# Mutating a Minibinder Against a YdhG-like Domain Protein, Trial by Trial

The target is a YdhG-like domain-containing protein from Micrococcales.

Target sequence: MAGGLSKGERDAVKQRAKELRAQEKAGKNREAGTKAVLEAIAALGDDDRALAEGLHDIVSDVAPHLVPKTYYGMPGYANSDGKIVVFLQPAGKFKTRYSTVGFEGTAQLDDGDMWPTAFALLKLTPATKKQLTELVRRAAPADADAAAS

Starting binder sequence: MSEEEREEEIAERVVELLERAVRGEAELDDILPVLSGMDSDELDRIGERVWERYVERGGPNPLLGFSILKKAVDIAQEEDEERRRR

Structure prediction before any mutation:
């Protein structure tokens, strides 16, 4: 039998302590993940690096709630559950003619009964940068995260 | 055996199976038992180590190899999530 605090008060204290521990862990994870992703980007050949840097800048701008996290050694960006939402599959490592921007099932790109989950990317031109920016914004909307908190 | 040595042994086993699977000499079901029982953090580390080694060795058909590896890891992570919900 607990003394001093009501059940509701004890639950609120436990919830706040849990939230504070999660915030500290999230900050350390973001710092470590950002370092890992930037190192992975730096190691890429010039063409792949330019694409990865561009994706990194786009995500940082329109989906800053995503946490950088390497994904099989590739640049990736994860949701609060640590699951990858979007990543760059560099052409050089896969020996393909193009890099791929991939969206996992956590990306909110659902559009009826059929929607794209990956795009070939050759270069970041003003047009493809605009397209990728809109895709990233749609895949990980900040409003959905704000409403959930 | 240290945790790092265990993870390296597992990664080497998975790389071997992955190379064989790409050649049609093994299947996804041969890889899954090697990953059985791991938590999501271990699976993230193992997956990354396996892929790094596969690329470094010039593993055949990297698109197929990656697809098989990713599927195996996804299945194992889903099994870990199911265990955590109990």
């Amino acid at each position: 039998m607990a003394g001093g605090l009501s059940k509701g008060e004890r639950d609120a204290v436990k919830q706040r302590a849990k939230e504070l521990r999660a915030q500290e862990k999230a900050g350390k994870n973001r710092e470590a993940g950002t370092k890992a992703v930037l190192e992975a980007i730096a190691a890429l050949g010039d063409d792949d690096r330019a694409l990865a840097e561009g994706l990194h800048d786009i995500v940082s701008d329109v989906a800053p709630h995503l946490v950088p996290k390497t994904y099989y050694g590739m640049p990736g960006y994860a949701n609060s559950d640590g699951k990858i939402v979007v990543f760059l599959q560099p052409a050089g490592k896969f020996k393909t003619r193009y890099s791929t921007v991939g969206f996992e099932g956590t990306a909110q790109l659902d559009d009826g009964d059929m929607w794209p989950t990956a795009f070939a990317l050759l270069k970041l031109t003003p047009a493809t940068k605009k397209q990728l920016t809109e895709l990233v914004r749609r895949a990980a909307p900040a409003d959905a995260d704000a409403a959930a908190s | 055996m240290s945790e790092e040595e265990r993870e390296e042994e597992i990664a080497e086993r998975v790389v071997e199976l992955l190379e064989r699977a790409v050649r049609g000499e093994a299947e996804l079901d041969d890889i899954l038992p090697v990953l059985s029982g791991m938590d999501s953090d271990e699976l993230d580390r193992i997956g990354e180590r396996v892929w790094e080694r596969y690329v470094e060795r010039g593993g055949p058909n990297p698109l197929l190899g990656f697809s098989i590896l990713k599927k195996a890891v996804d299945i194992a992570q889903e099994e870990d999530e199911e265990r955590r919900r109990r």

Every structure and every outcome below is computed from modelled complexes of the target and the binder; none of it has been measured.

## Trial 1: p.Gly47Ala/p.Glu48Asn

Two neighbouring residues on helix 3 of the binder change together. The pair is predicted to be harmless: it ranks about level with the starting design, which stays the running best.

In the starting design, the binder's Gly47 only grazes the target's Tyr72, while Glu48 rests against the target's Tyr72 and Gly73. After the change, Ala47 makes fuller contact with Tyr72. Asn48 keeps its contact with Tyr72 and is modelled hydrogen bonding to the target's Thr70 and to the backbone of Tyr72 and Gly73. These added contacts bring no predicted gain, and the contacts alone don't say why.

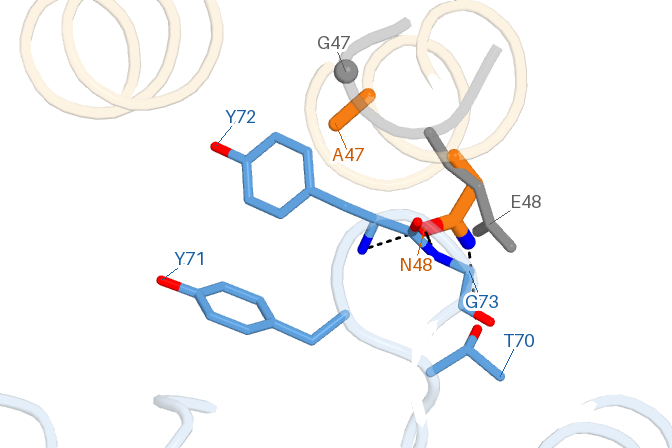
Close-up of p.Gly47Ala/p.Glu48Asn, with the old side chains in gray, the new ones in orange and the target's Thr70, Tyr71, Tyr72 and Gly73 in blue. In every panel, a dashed line is a polar contact in that particular model; the text follows the consensus of the predictions, so the two can differ.

## Trial 2: p.Phe66Leu/p.Leu69Trp

Both mutations fall on helix 4 of the binder, on side chains that face the target. Together they come out far behind in the prediction, so the running best is unchanged.

Before the change, the binder's Phe66 touches three target residues, Tyr72, Met74 and Phe94, and Leu69 lies against Tyr72. For the double mutant, the modelling gives no placement reliable enough to read contacts from. One inference is that trading an aromatic ring for a smaller side chain at 66, while adding a much bulkier one at 69, upsets how this greasy surface fills. The trial can't say which of the two does the harm.

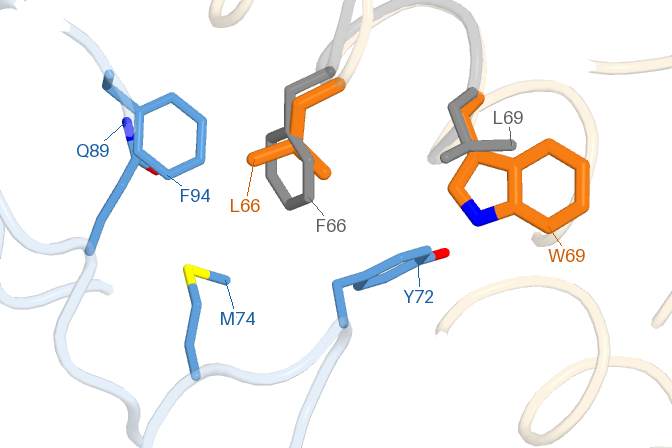
Close-up of p.Phe66Leu/p.Leu69Trp, the variant laid onto the earlier design's pose, with the target's Tyr72, Met74, Gln89 and Phe94.

## Trial 3: p.Glu48Asn

This is one half of the first trial's pair, now made alone on helix 3. By itself it is predicted to be harmful, and the running best remains the starting design.

The binder's Glu48 rests against the target's Tyr72 and Gly73. With Asn48 as the only change, the model doesn't settle on a dependable position, so there are no new contacts to compare. The contrast with the first trial is still useful. Asn48 ranks level with the start when Ala47 is beside it and falls behind when Gly47 is, which suggests that Ala47 helps in that setting.

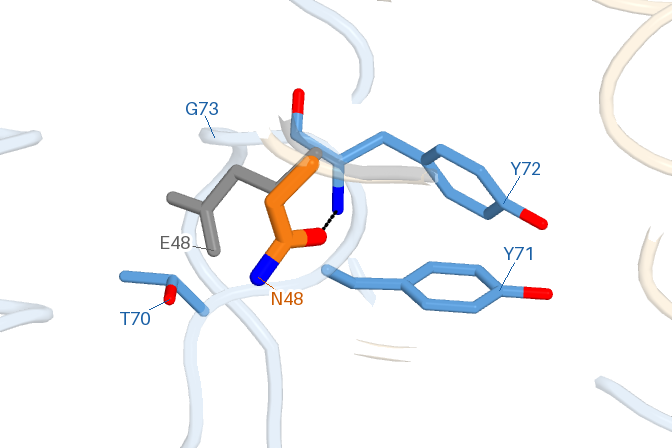
Close-up of p.Glu48Asn, with the target's Thr70, Tyr71, Tyr72 and Gly73.

## Trial 4: p.Glu48Asn/p.Trp51Met

Asn48 returns, this time with a mutation about one helical turn along helix 3. The pair comes out far ahead in the prediction and becomes the running best, so both mutations are carried forward.

The binder's Glu48 had rested against the target's Tyr72 and Gly73. Asn48 now lies against the target's Thr70, hydrogen bonds to it, and also hydrogen bonds to the backbone of Tyr72 and Gly73. At position 51, Trp had touched the target's Tyr72 and Phe94; Met keeps only Tyr72. Elsewhere, the binder's Lys70 loses its contact with the target's Tyr71.

Because Asn48 alone falls behind the same starting design, Met51 evidently makes the difference once Asn48 is present. Perhaps the slimmer, more flexible Met fits better beside Asn48 than the large Trp ring, but that is an inference. Met51 without Asn48 is untested.

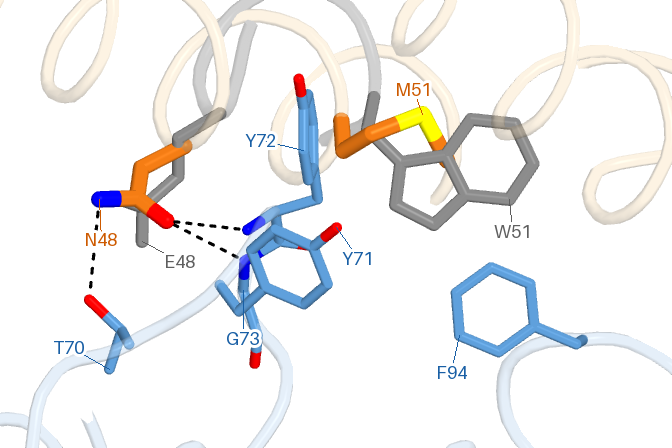
Close-up of p.Glu48Asn/p.Trp51Met, with the target's Thr70, Tyr71, Tyr72, Gly73 and Phe94.

## Trial 5: p.Asn48Phe/p.Val55Ile

Both mutations are on helix 3 of the binder. The combination is predicted to be strongly harmful, and the running best keeps Asn48 and Val55.

In that design, Asn48 hydrogen bonds to the target's Thr70 and to the backbone of Tyr72 and Gly73, while Val55 lies against the target's Lys93. The double mutant has no reliable modelled placement. Phe has no polar group on its side chain, so it can't replace the hydrogen bonds of Asn48, which may account for part of the loss. The share due to Ile55 can't be separated here.

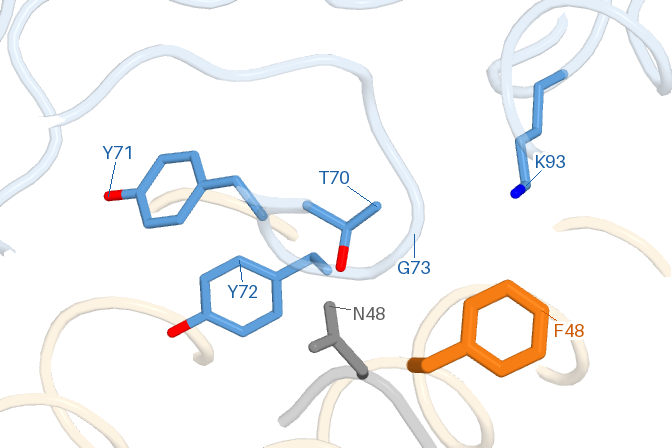
Close-up of p.Asn48Phe, one of this trial's two mutations, with the target's Thr70, Tyr71, Tyr72, Gly73 and Lys93.

## Trial 6: p.Leu69Ile

This mutation swaps one greasy side chain for another of the same size on helix 4. It comes out behind in the prediction, and Leu69 stays in the running best.

Both the old Leu69 and the new Ile69 lie against the target's Tyr72, so the listed contacts don't explain the loss. The two side chains differ only in where they branch, which hints that shape matters here as well as greasiness.

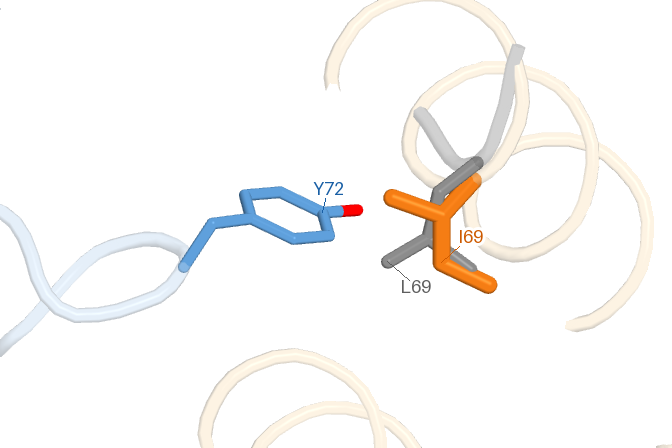
Close-up of p.Leu69Ile, with the target's Tyr72.

## Trial 7: p.Val55Phe

Position 55 lies towards the end of helix 3, near the target's Lys93. The mutation is predicted to be helpful, and Phe55 joins the running best.

Val55 touches only the target's Lys93. Phe55 keeps that contact and adds the target's Phe94, and the binder's Leu63 on helix 4 also comes to rest against Phe94. The likely reason is size: the larger aromatic side chain can cover more of the greasy surface that Phe94 offers.

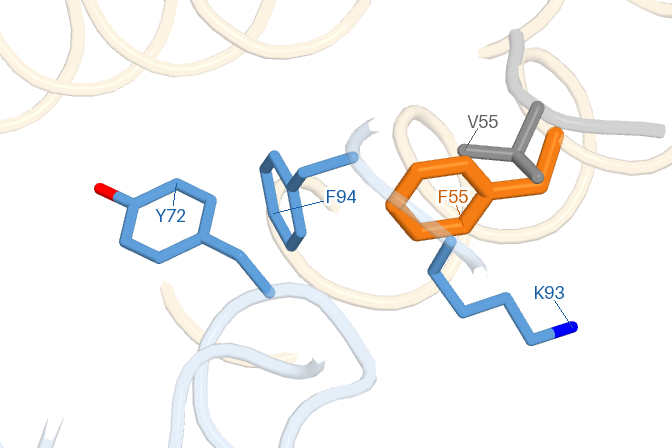
Close-up of p.Val55Phe, with the target's Tyr72, Lys93 and Phe94.

## Trial 8: p.Asn48Phe

Phe is placed at position 48 again, now alone and beside Phe55. It comes out far behind in the prediction, so the running best keeps Asn48.

Asn48 lies against the target's Thr70, hydrogen bonds to it, and hydrogen bonds to the backbone of Thr70, Tyr72 and Gly73. With Phe48, no trustworthy arrangement emerges. This trial isolates the mutation, at least in the presence of Phe55, and shows it to be harmful by itself in the prediction. The inference is the same as before: a nonpolar ring can't make the hydrogen bonds this polar stretch of the target accommodates.

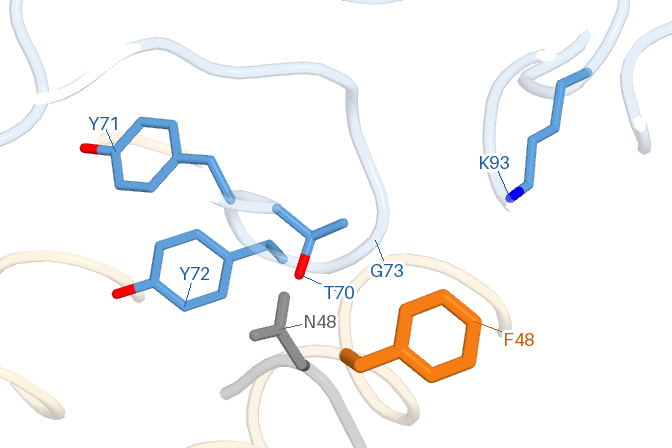
Close-up of p.Asn48Phe, with the target's Thr70, Tyr71, Tyr72, Gly73 and Lys93.

## Trial 9: p.Asp80Tyr

Asp80 sits far along helix 4 of the binder. Replacing it with Tyr is predicted to be harmless, with a ranking about level, and the running best is left as it was.

Neither Asp80 nor Tyr80 makes a lasting contact with the target. Even a change from a small charged side chain to a large aromatic one matters little, presumably because the position lies outside the interface.

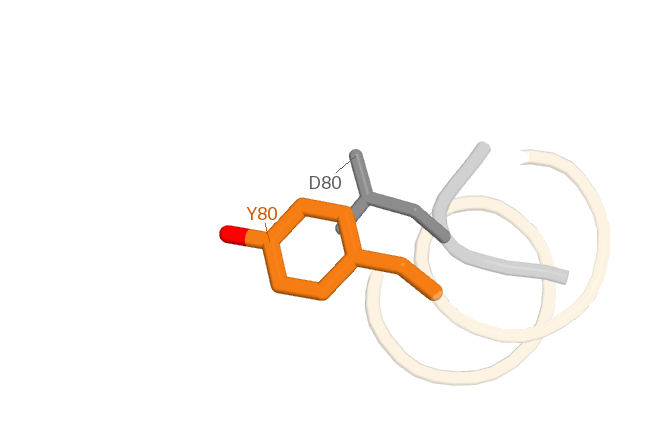
Close-up of p.Asp80Tyr, where no target residue is close enough to be drawn.

## Trial 10: p.Lys70Tyr

Lys70 is on helix 4 of the binder, next to Leu69. Its replacement by Tyr is predicted to be severely harmful, and Lys70 is retained.

Lys70 does two jobs in the running best: it lies against the target's Tyr72 and forms a salt bridge with the target's Glu104. The Tyr70 variant yields no placement firm enough to interpret. Tyr is normally uncharged, so it can't form that salt bridge, which is a reasonable though partial explanation for so large a drop.

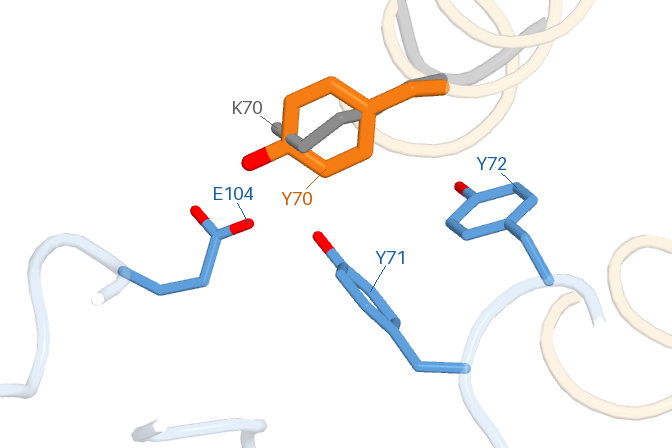
Close-up of p.Lys70Tyr, the variant laid onto the earlier design's pose, with the target's Tyr71, Tyr72 and Glu104.

## Trial 11: p.Glu81Asp

This mutation keeps the negative charge at position 81 of helix 4 but shortens the side chain. It ranks about level with the running best, a harmless change in the prediction, and isn't carried forward.

Glu81 forms a salt bridge with the target's Lys83. Asp81 makes no lasting contact with the target, probably because its shorter side chain falls short. Losing this salt bridge has no visible cost, so it seems to add little to the predicted binding.

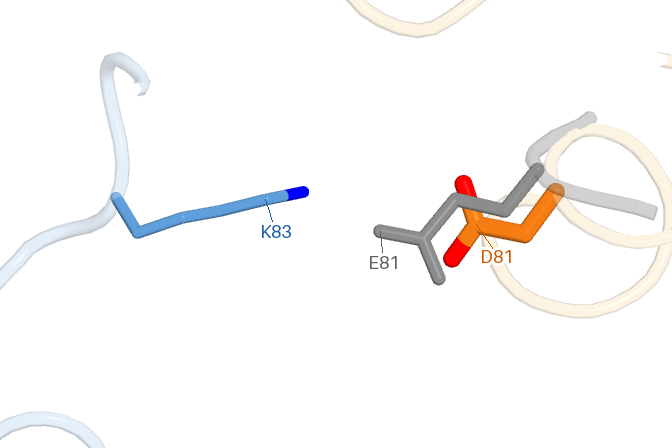
Close-up of p.Glu81Asp, with the target's Lys83.

## Trial 12: p.Asp44Trp

Asp44 sits on helix 3, facing the target's Lys69. Trp in its place comes out behind in the prediction, and the running best keeps Asp44.

Asp44 lies against Lys69 and forms a salt bridge with it. Trp44 still touches Lys69 and gains a hydrogen bond to the backbone of the target's Thr70, but the salt bridge is gone. The binder's Asn48 also loses its packing contact with Thr70. A plausible reading is that the new hydrogen bond doesn't make up for losing a negative charge opposite a positive one.

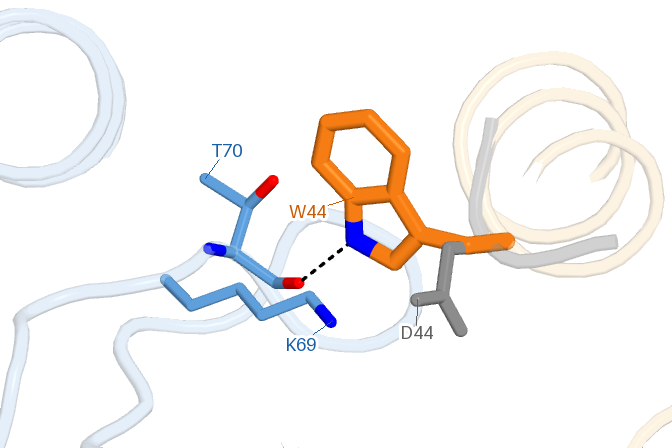
Close-up of p.Asp44Trp, with the target's Lys69 and Thr70.

## Trial 13: p.Ser40Ala/p.Glu81Ala

One mutation is on helix 3 and the other on helix 4. The pair is predicted to be harmless, ranking about level, and the running best doesn't change.

Ser40 has no lasting contact with the target, and neither does Ala40. Glu81 gives up its salt bridge with the target's Lys83, since Ala has no charge to offer. This agrees with the earlier result for Asp81: that salt bridge appears dispensable, although a double mutation can't rule out two small effects cancelling.

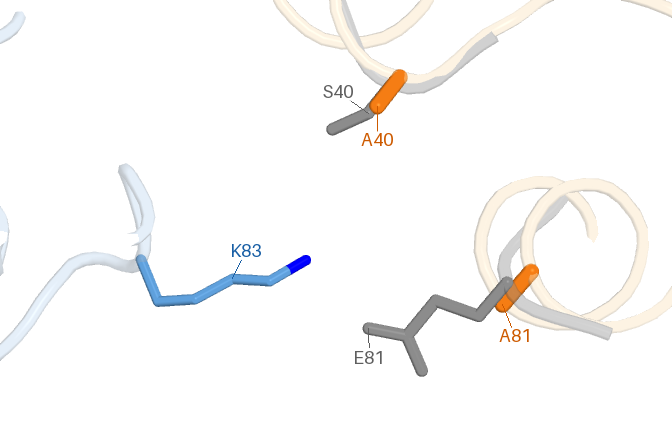
Close-up of p.Ser40Ala/p.Glu81Ala, with the target's Lys83.

## Trial 14: p.Met51Ile/p.Val73Gln

Met51 on helix 3 and Val73 on helix 4 both lie against the target's Tyr72. Changing them together comes out far behind in the prediction, and both original residues stay.

The double mutant can't be placed with confidence, so its contacts are unknown. Gln73 puts a polar group where a greasy one had met an aromatic ring, and Ile51 is stiffer than Met. Either could contribute, and the trial doesn't separate them.

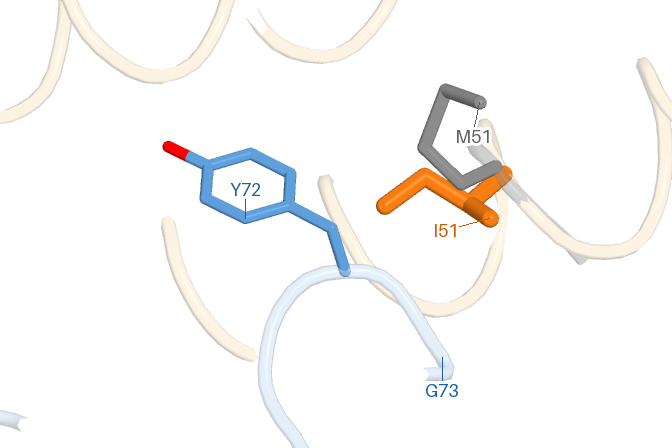
Close-up of p.Met51Ile, one of this trial's two mutations, with the target's Tyr72 and Gly73.

## Trial 15: p.Gly47Ala/p.Glu52Asn

Ala47 returns on helix 3, now paired with a mutation at position 52. The pair is predicted to be helpful and becomes the running best, with both mutations carried forward.

Gly47 only brushes the target's Tyr72, whereas Ala47 rests properly against it. At position 52, Glu and Asn alike make just a marginal contact with the target's Gly73. The visible gain is therefore at 47, where the added methyl group gives Tyr72 something to rest on. Still, Asn52 is never tested alone, so its share remains open.

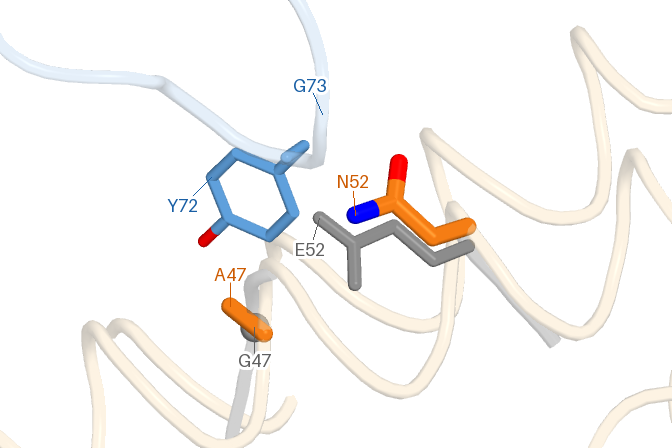
Close-up of p.Gly47Ala/p.Glu52Asn, with the target's Tyr72 and Gly73.

## Trial 16: p.Pro62Ser

Pro62 is at the start of the binder's helix 4 contacts. Its replacement by Ser comes out behind in the prediction, so Pro62 stays.

Pro62 lies against the target's Phe94 and Lys95, while Ser62 keeps only Phe94. Ser is smaller and more polar, so it probably offers less greasy surface to this part of the target.

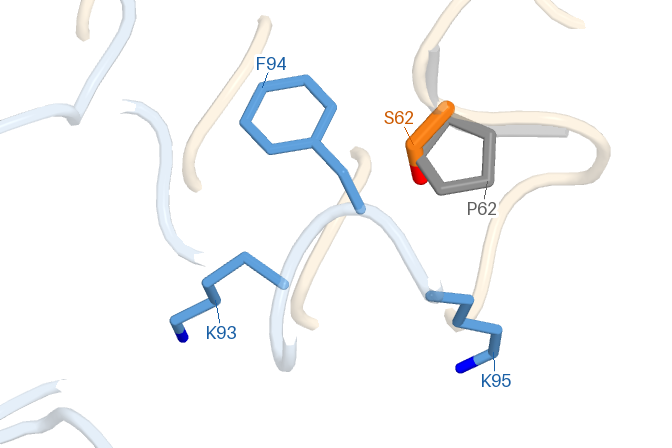
Close-up of p.Pro62Ser, with the target's Lys93, Phe94 and Lys95.

## The overall best design

The overall best is the design from trial 15. It carries p.Gly47Ala/p.Glu48Asn/p.Trp51Met/p.Glu52Asn/p.Val55Phe, all on helix 3, and comes out far ahead of the starting design in the prediction.

Final binder sequence: MSEEEREEEIAERVVELLERAVRGEAELDDILPVLSGMDSDELDRIANRVMNRYFERGGPNPLLGFSILKKAVDIAQEEDEERRRR

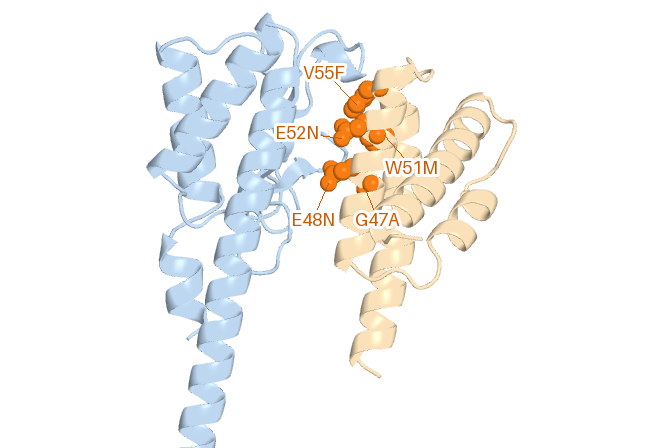
The whole final complex, with the target in pale blue, the binder in pale orange and the side chains that differ from the start as orange spheres.

## What this target wants from a binder

The predictions favor a greasy surface built around the target's Tyr72 and Phe94. On the binder, Ala47, Met51, Phe66, Leu69 and Val73 rest against Tyr72, while Phe55, Pro62, Leu63 and Phe66 cover Phe94. Size and shape count: Phe beats Val at 55, Leu beats Ile at 69, and Pro beats Ser at 62. Ala appears better than Gly at 47, though its gain in the final design came together with Asn52.

Beside that surface, the target's Thr70 and nearby backbone favor a small polar side chain that can hydrogen bond. Asn48 fills this role, but its benefit depends on its neighbours: it does poorly alone beside Trp51 and very well with Met51. Phe at 48 is best avoided.

Charge matters selectively. The predictions favor an acid at 44 opposite the target's Lys69, and Lys rather than Tyr at 70. Lys70 touches Tyr72 throughout, but its salt bridge with Glu104 is absent from the final model, so that part of its role is less certain. The salt bridge from Glu81 to Lys83 looks expendable, and position 80 tolerates change.

Some warnings stay tentative because the mutations came in pairs: Leu at 66, Trp at 69, Ile at 51 or 55, and Gln at 73 all appear only in combinations that fare far worse. Testing each alone would show which to avoid.